The binder covers a patch on a four helix bundle protein from Prevotellaceae where helices and loops meet. This surface mixes small and aliphatic side chains with aromatic rings, polar groups and exposed backbone.

The target sequence: MELFYYRRLDVYRDAKQLAVNINEVLKSFPKEERYALTSQLQRASTSVMFNIAEGFGRYSSKERTHFLDIANGSLMEVSSQIELAEAYHYISTTQREEFDNQILSIVKQLAGLRKALLQSPNSSSLITK

The starting design, a minibinder of 63 residues: SAEIYRQAFEAMVDQFRRYKEATGDSSGDEELESLEVRFENASNEEEKAKLVRLLDELMERNQ

Predicted starting complex, target first:
């Protein structure tokens, strides 16, 4: 049993696995990228899982979804950076496609969580508030 | 899908319980248990979405 429930979320586990998989390919990037693409990918890929965790430390659904939106933005950064890594031949087309699949799965899960958390509690407000 | 609503609901319950532990406030415990039972018995996405909204309202009232 996980100590914190957010660790049991499918989207969190998948984001962690993405970060682990990214870290593995970064070991083969040229040293010239150490403070460039390597550093940028490390930051963006870990930011996905960290922002998911931070969202579930908040007490309002607006705050929770704010951090999920930040996580989604970090996913788009990762997507762009792995495309560049492929273009530089640091990863194969097969590796880039595998990352694309992982990213797409997380994007869909974030969208689903966002929808669930942003339920309009009183959209009609017939009495006005 | 329905599994996403369950994960959202359970994450919010965990967060509310941690808030209550941190503050020592037992307000809303009965309503929380009622919502959990109703969520367990819910048969469709619309009812599950409604229960997520009700839990959010409960949490708002107890901050």
């Amino acid at each position: 049993m996980e100590l914190f429930y957010y660790r049991r979320l499918d989207v969190y586990r998948d984001a962690k696995q993405l970060a682990v998989n990214i870290n593995e390919v970064l070991k083969s990037f040229p040293k010239e990228e150490r403070y460039a693409l390597t550093s940028q990918l490390q930051r963006a890929s870990t930011s996905v899982m960290f922002n998911i965790a931070e969202g579930f430390g908040r007490y309002s659904s607006k705050e929770r979804t704010h951090f999920l939106d930040i996580a989604n933005g970090s996913l788009m950064e990762v997507s762009s950076q792995i495309e560049l890594a492929e273009a530089y031949h640091y990863i194969s087309t097969t590796q880039r496609e595998e990352f694309d699949n992982q990213i797409l799965s997380i994007v869909k899960q974030l969208a689903g969580l966002r929808k669930a958390l942003l339920q309009s509690p009183n959209s009609s407000s017939l009495i006005t508030k | 899908s329905a599994e996403i609503y369950r994960q959202a609901f359970e994450a919010m319950v965990d967060q509310f319980r941690r808030y209550k532990e941190a503050t020592g406030d037992s307000s809303g415990d009965e309503e929380l248990e009622s919502l959990e039972v109703r969520f367990e018995n819910a048969s469709n996405e619309e009812e599950k979405a409604k229960l997520v909204r009700l839990l959010d309202e409960l949490m708002e009232r107890n901050q």

Every structure and binding effect here is computed, not measured. Each variant alters the working design, meaning the best so far, which initially has no reliably predicted position on the target. Residues belong to the binder unless marked as the target's.

## Q7A+V52A

Q7 sits in helix 1 and V52 in helix 3, neither with assignable contacts. Does trimming both to alanine strengthen or weaken the complex? It is predicted to weaken it. The binder still lacks a dependable placement, so contacts cannot say why.

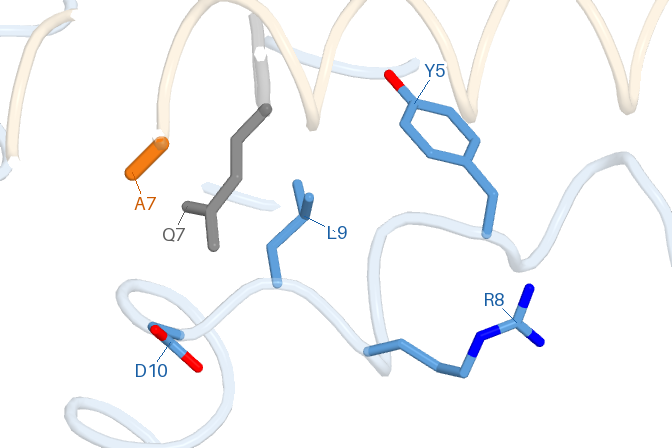
Q7A beside target Y5, R8, L9 and D10, with the old side chain gray, the new one orange and target residues blue. Dashes in these pictures mark polar contacts in a single prediction; the text follows the consensus of the predictions, so the two can differ.

## Q7H+A8V

These helix 1 neighbors have no established partners. Does Q7H+A8V enhance binding? No, predicted binding falls. The docking remains too uncertain to explain the loss.

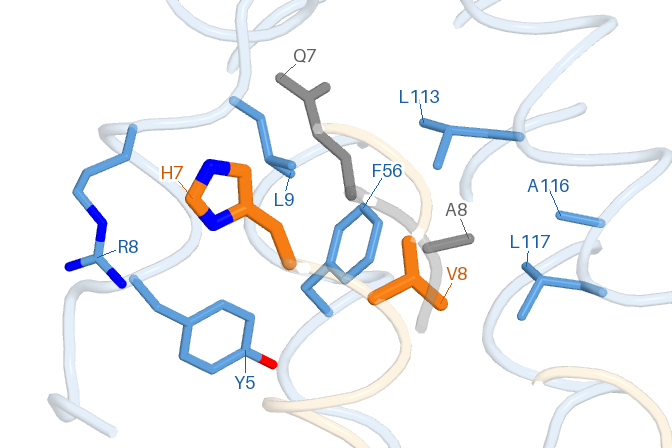
Q7H+A8V near target Y5, L9, F56 and L117.

## R18L+R53K

Neither arginine, in helices 1 and 3, has a known contact. With R18L+R53K, should we expect improvement? No, expect no meaningful change. L18 is modelled against target L3 and K53 against target Q119, but the starting design stays.

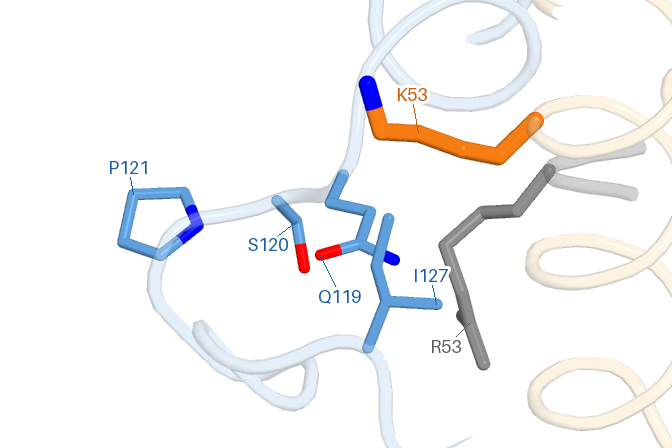
R53K near target Q119, S120 and P121.

## I4V+V52E

I4 in helix 1 and V52 in helix 3 cannot be placed on the target. Before I4V+V52E goes on an order sheet, does it hurt binding? Yes, predicted binding suffers. Both changes reduce hydrophobicity, but no trustworthy structure links that to the decline.

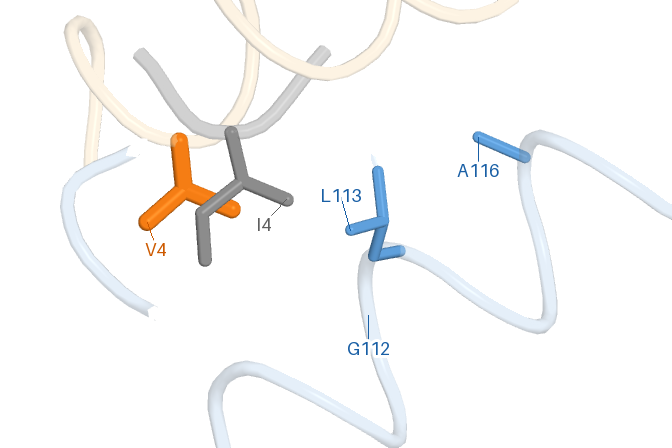
I4V near target G112, L113 and A116.

## Y5F+A8L

Y5 and A8 lie a turn apart on helix 1, their partners unknown. Suppose both become more hydrophobic through Y5F+A8L: what happens to binding? Probably little, by the prediction. F5 meets target A116, and L8 nestles among target F56, L113, A116 and L117. Plausible contacts alone evidently do not make a better design.

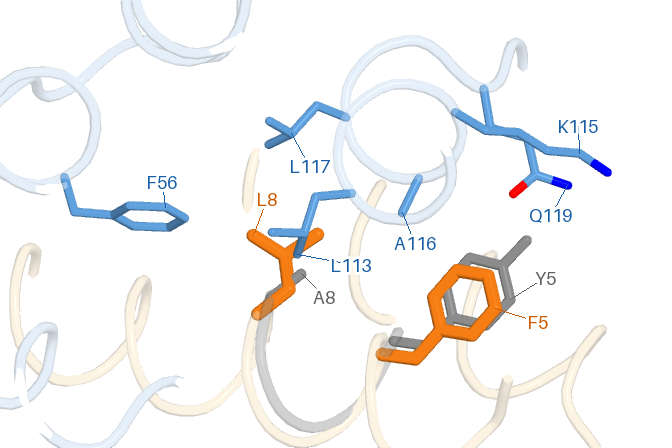
Y5F+A8L near target F56, L113, A116 and L117.

## E10Y+A11V

E10 and A11, also in helix 1, have no defined contacts. Does E10Y+A11V strengthen or weaken the complex? Neither, as computed. The binder's position remains unresolved, and the starting design is retained.

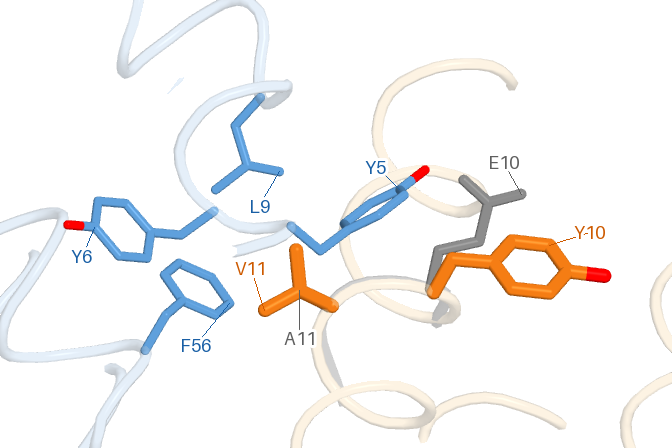
E10Y+A11V near target Y5, Y6, L9 and F56.

## Q15F+V52I

Q15 in helix 1 and V52 in helix 3 lack settled partners. Does Q15F+V52I enhance binding? Yes, predicted binding improves greatly, and this becomes the working design.

The binder now has a defined placement, with F15 against target G57 and Y59, and I52 against target A116. Glycine and alanine leave room for hydrophobic side chains to approach, so these changes plausibly anchor both helices. Their separate shares are unknown.

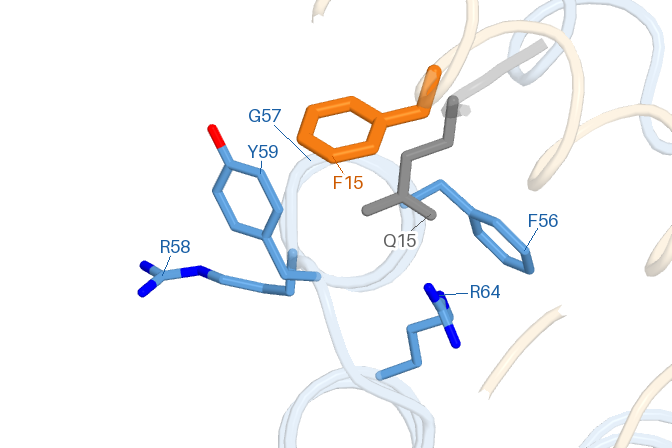
Q15F near target F56, G57, R58 and Y59.

## Y5W+R18N

In helix 1, Y5 rests on target A116, while R18 hydrogen-bonds to the backbone of target L3 and leans on target F4. Should we expect Y5W+R18N to improve the binder? No, expect a decline.

W5 covers target K115 and A116, but N18 loses the hydrogen bond and only grazes target F4, probably because asparagine is too short. Elsewhere, M12 gains target L117 and D56 stops packing against target S61.

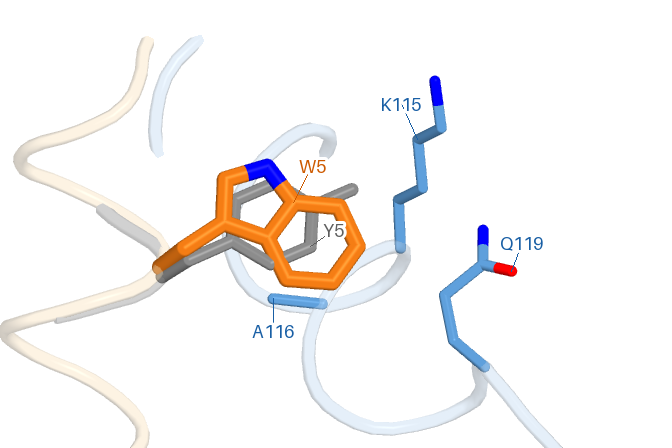
Y5W near target K115, A116 and Q119.

## E10F+Y19K

On helix 1, E10 lies against target Y5 and Y19 against target Y59. Would ordering E10F+Y19K cost us binding? No, it is predicted to help, and both changes join the working design.

Each new residue keeps the same partner. Phenylalanine may suit a tyrosine ring better than a carboxylate does, while lysine can lay its long chain along a ring. M59 also reaches target Y59, although R6 loses its hydrogen bond to target Y5. Either change could supply the gain.

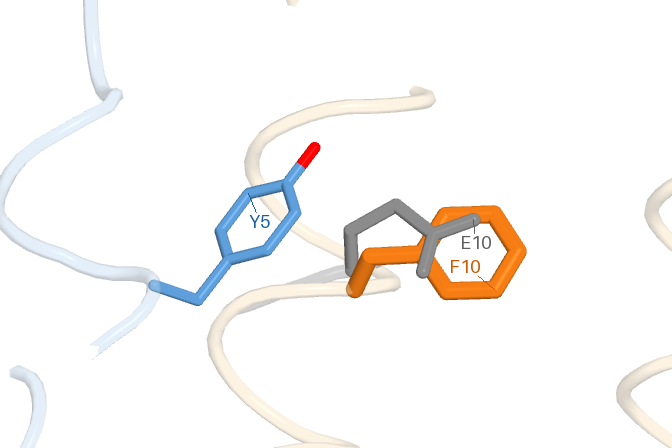
E10F beside target Y5.

## R6K+E46T

R6 in helix 1 now just brushes target Y5, and E46 in helix 3 makes no lasting contact. What would R6K+E46T do to binding? Little change is predicted. K6 and T46 remain equally peripheral, which probably explains it, and neither is kept.

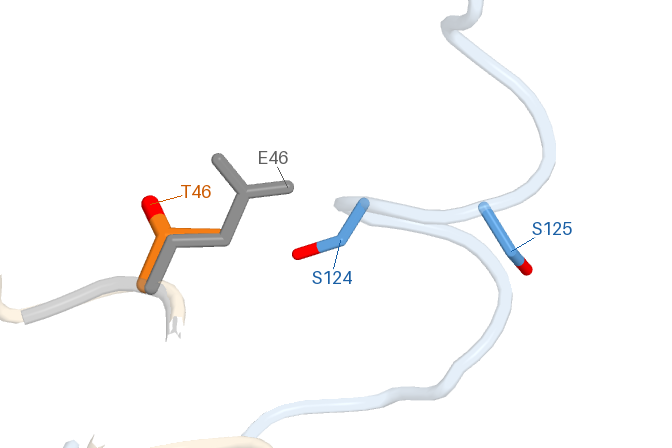
E46T near target S124 and S125.

## F16A+A49D

F16 in helix 1 skims target Y59, as A49 in helix 3 does target Q119. Does F16A+A49D strengthen or weaken the complex? It weakens the modelled complex severely.

A16 loses touch with the target, while D49 presses against target Q119. New packing of R18, D56 and M59 against target L3, S60 and R64, respectively, does not compensate. F16 may support the binder's own fold, or aspartate may be costly to strip of water; the contacts do not settle it.

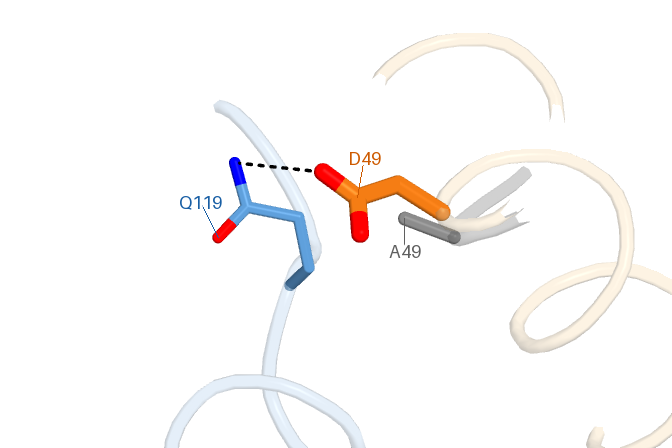
A49D beside target Q119.

## R18E+I52F

R18 holds the backbone of target L3 and touches target F4, while I52 sits on target A116. Does R18E+I52F enhance binding? No, it sharply reduces predicted binding.

E18 still touches target F4 but cannot donate a hydrogen bond to a backbone carbonyl. F52 spans target A116 and L117, Q7 meets target D10, and D56 trades packing for a hydrogen bond at target S61. The lost donor, the reversed charge or the ring's bulk could each be responsible.

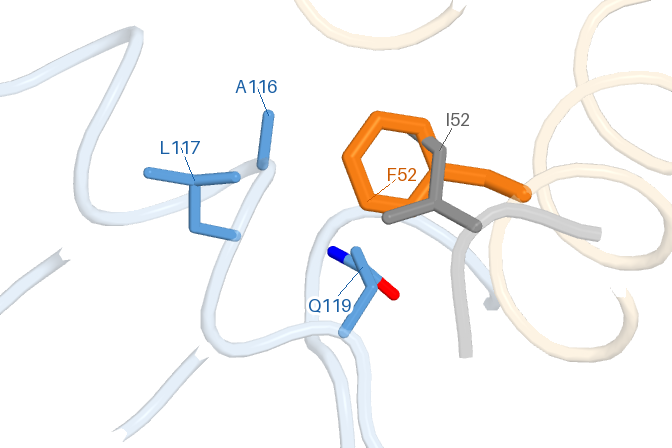
I52F near target A116, L117 and Q119.

## F15V+K19H

F15 lies across target G57, R58 and Y59, and K19, a turn along, also touches that tyrosine. If we introduce F15V+K19H, should the binder improve? No, a decline is expected.

Both new residues reach only target Y59, suggesting that valine is too small to replace the ring. D14 and D56 lose their hydrogen bonds to the backbone of target Y5 and S61. New backbone hydrogen bonds from M59 and N62 to target Y59 do not rescue the variant.

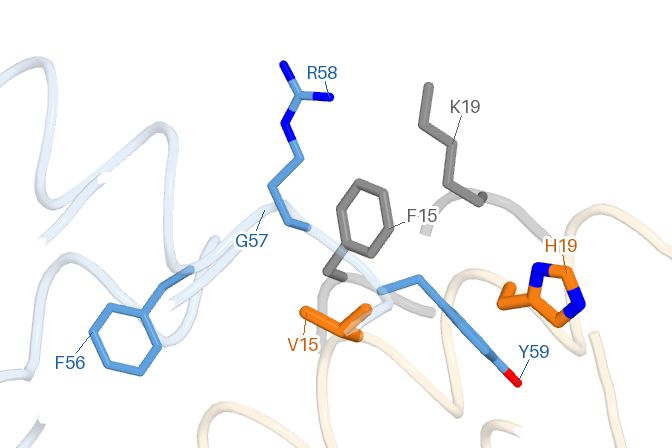
F15V+K19H near target G57, R58 and Y59.

## F16K+R18S

F16 has a glancing contact with target Y59, and R18 engages target L3 and F4. Before we order F16K+R18S, does it hurt binding? Yes, predicted binding suffers badly.

Neither new residue keeps a steady contact, and M59 shifts from target Y59 to target R64. Serine probably cannot span the gap that arginine bridges. This is also another large loss involving F16, which fits a structural role without proving one.

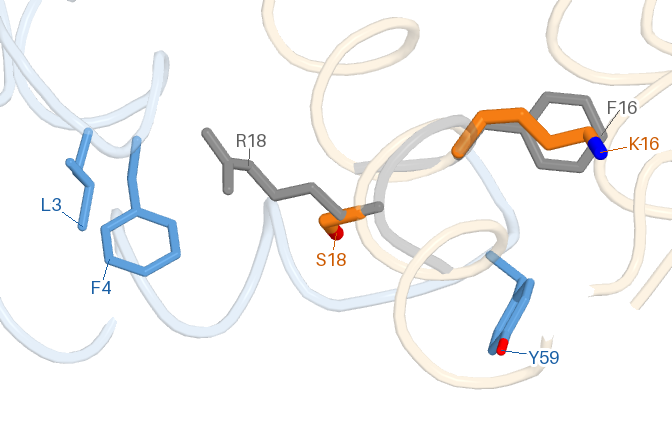
F16K+R18S near target L3, F4 and Y59.

## F15E+E46L

F15 covers target G57 through Y59, whereas E46 has no stable partner. Suppose F15E+E46L is introduced: what happens to binding? It is predicted to weaken greatly.

E15 touches target G57 and Y59 but loses target R58, and D56 gains a hydrogen bond to target S61. Since L46 stays off the target, the likelier cause is a water-loving carboxylate occupying the ring's place.

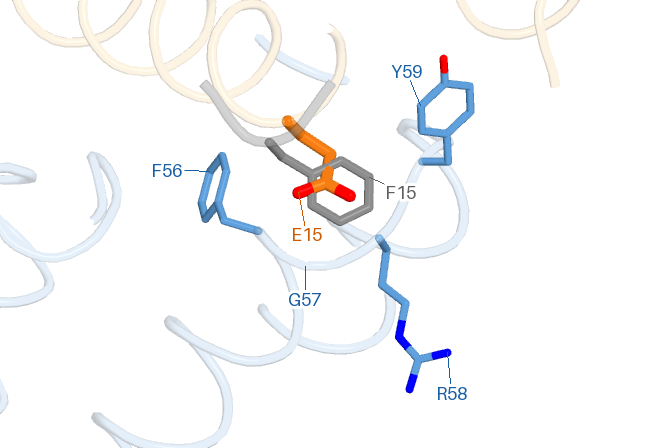
F15E near target G57, R58 and Y59.

## F15H+R18I

F15 rests on target G57 through Y59, and R18 on target L3 and F4. Does F15H+R18I strengthen or weaken the complex? The prediction is that it weakens it.

H15 packs against target G57 and Y59 and hydrogen-bonds to both, the glycine through its backbone. I18 retains target F4 but loses the bond to target L3. New hydrogen bonds must repay those given up with water, so they may not offset the losses.

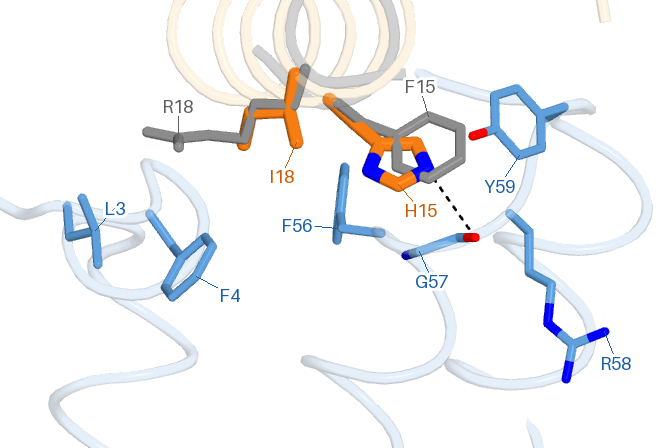
F15H+R18I near target L3, F4, G57 and Y59.

## F15L+M59R

F15 spans target G57 through Y59, and M59 meets the same tyrosine from helix 3. Does F15L+M59R enhance binding? No, computed binding drops steeply.

L15 makes only faint contacts. R59 packs against target Y59 and bonds to its backbone, but brings positive charge close to target R64. D56 and E60 lose their hold on target S61 and S60, respectively. Poorer fit and repulsion may both contribute.

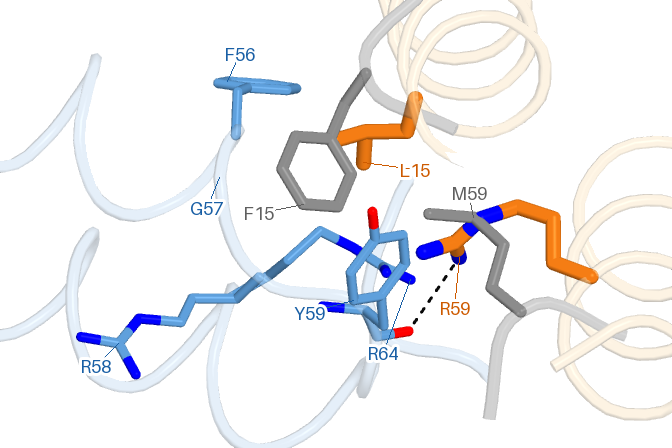
F15L+M59R near target F56, R58, Y59 and R64.

## R18K+E60Q

R18 bonds to the backbone of target L3 and touches target F4, while E60 in helix 3 touches target S60. If R18K+E60Q goes on the order sheet, does binding suffer? No, it is predicted to improve, and the working design takes both changes.

K18 preserves the hydrogen bond and packs against both target L3 and F4, while Q60 stays on target S60. Lysine may fit this loop more snugly, though removing the charge at position 60 could matter too.

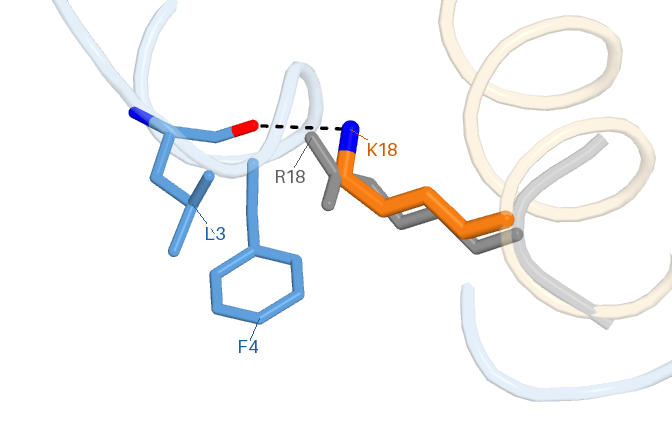
R18K beside target L3 and F4.

## V13L+Q63R

V13 in helix 1 has no regular partner, and the terminal Q63 rests on target Y59. What would V13L+Q63R do to binding? Probably very little, according to the prediction, so the working design stands.

L13 stays off the target, while R63 keeps target Y59 and adds a salt bridge to target E63. An ion pair at a presumably mobile chain end may be worth little.

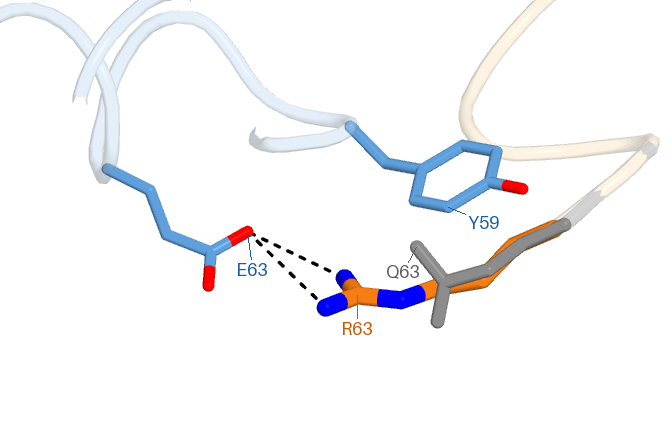
Q63R near target Y59 and E63.

## What this target wants

The best design carries E10F+Q15F+R18K+Y19K+V52I+E60Q. It has a confidently modelled interface and is predicted to bind far better than the start.

Its sequence: SAEIYRQAFFAMVDFFRKKKEATGDSSGDEELESLEVRFENASNEEEKAKLIRLLDELMQRNQ

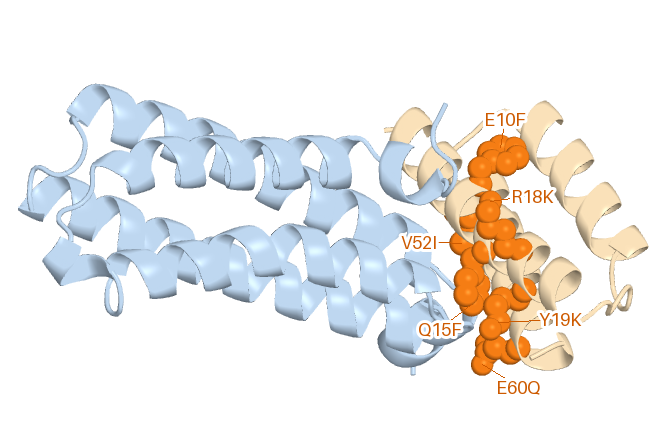
The final complex, with the target pale blue, the binder pale orange and side chains that differ from the start as orange spheres.

The predictions favor phenylalanine at binder position 15, across target G57, R58 and Y59, together with isoleucine at 52, on target A116 and L117. At 18 they favor a long, positive hydrogen-bond donor that reaches the backbone of target L3, lysine in the best design. F10 lies against target Y5, while K19, M59 and Q63 gather around target Y59, and Q60 meets target S60. Polar contacts complete the interface: Q7 bonds to target D10, D14 to the backbone of target Y5, and D56 to the backbone of target S61, with a salt bridge to target R64.

The predictions disfavor variants with smaller or polar residues at 15, those that lose the hydrogen bond at 18, and those that replace F16. Aspartate at 49, phenylalanine at 52 and arginine at 59 also accompany large losses. Because the changes come in pairs, each preference is an inference, but together they favor preserving fit and backbone hydrogen bonds over simply adding contacts.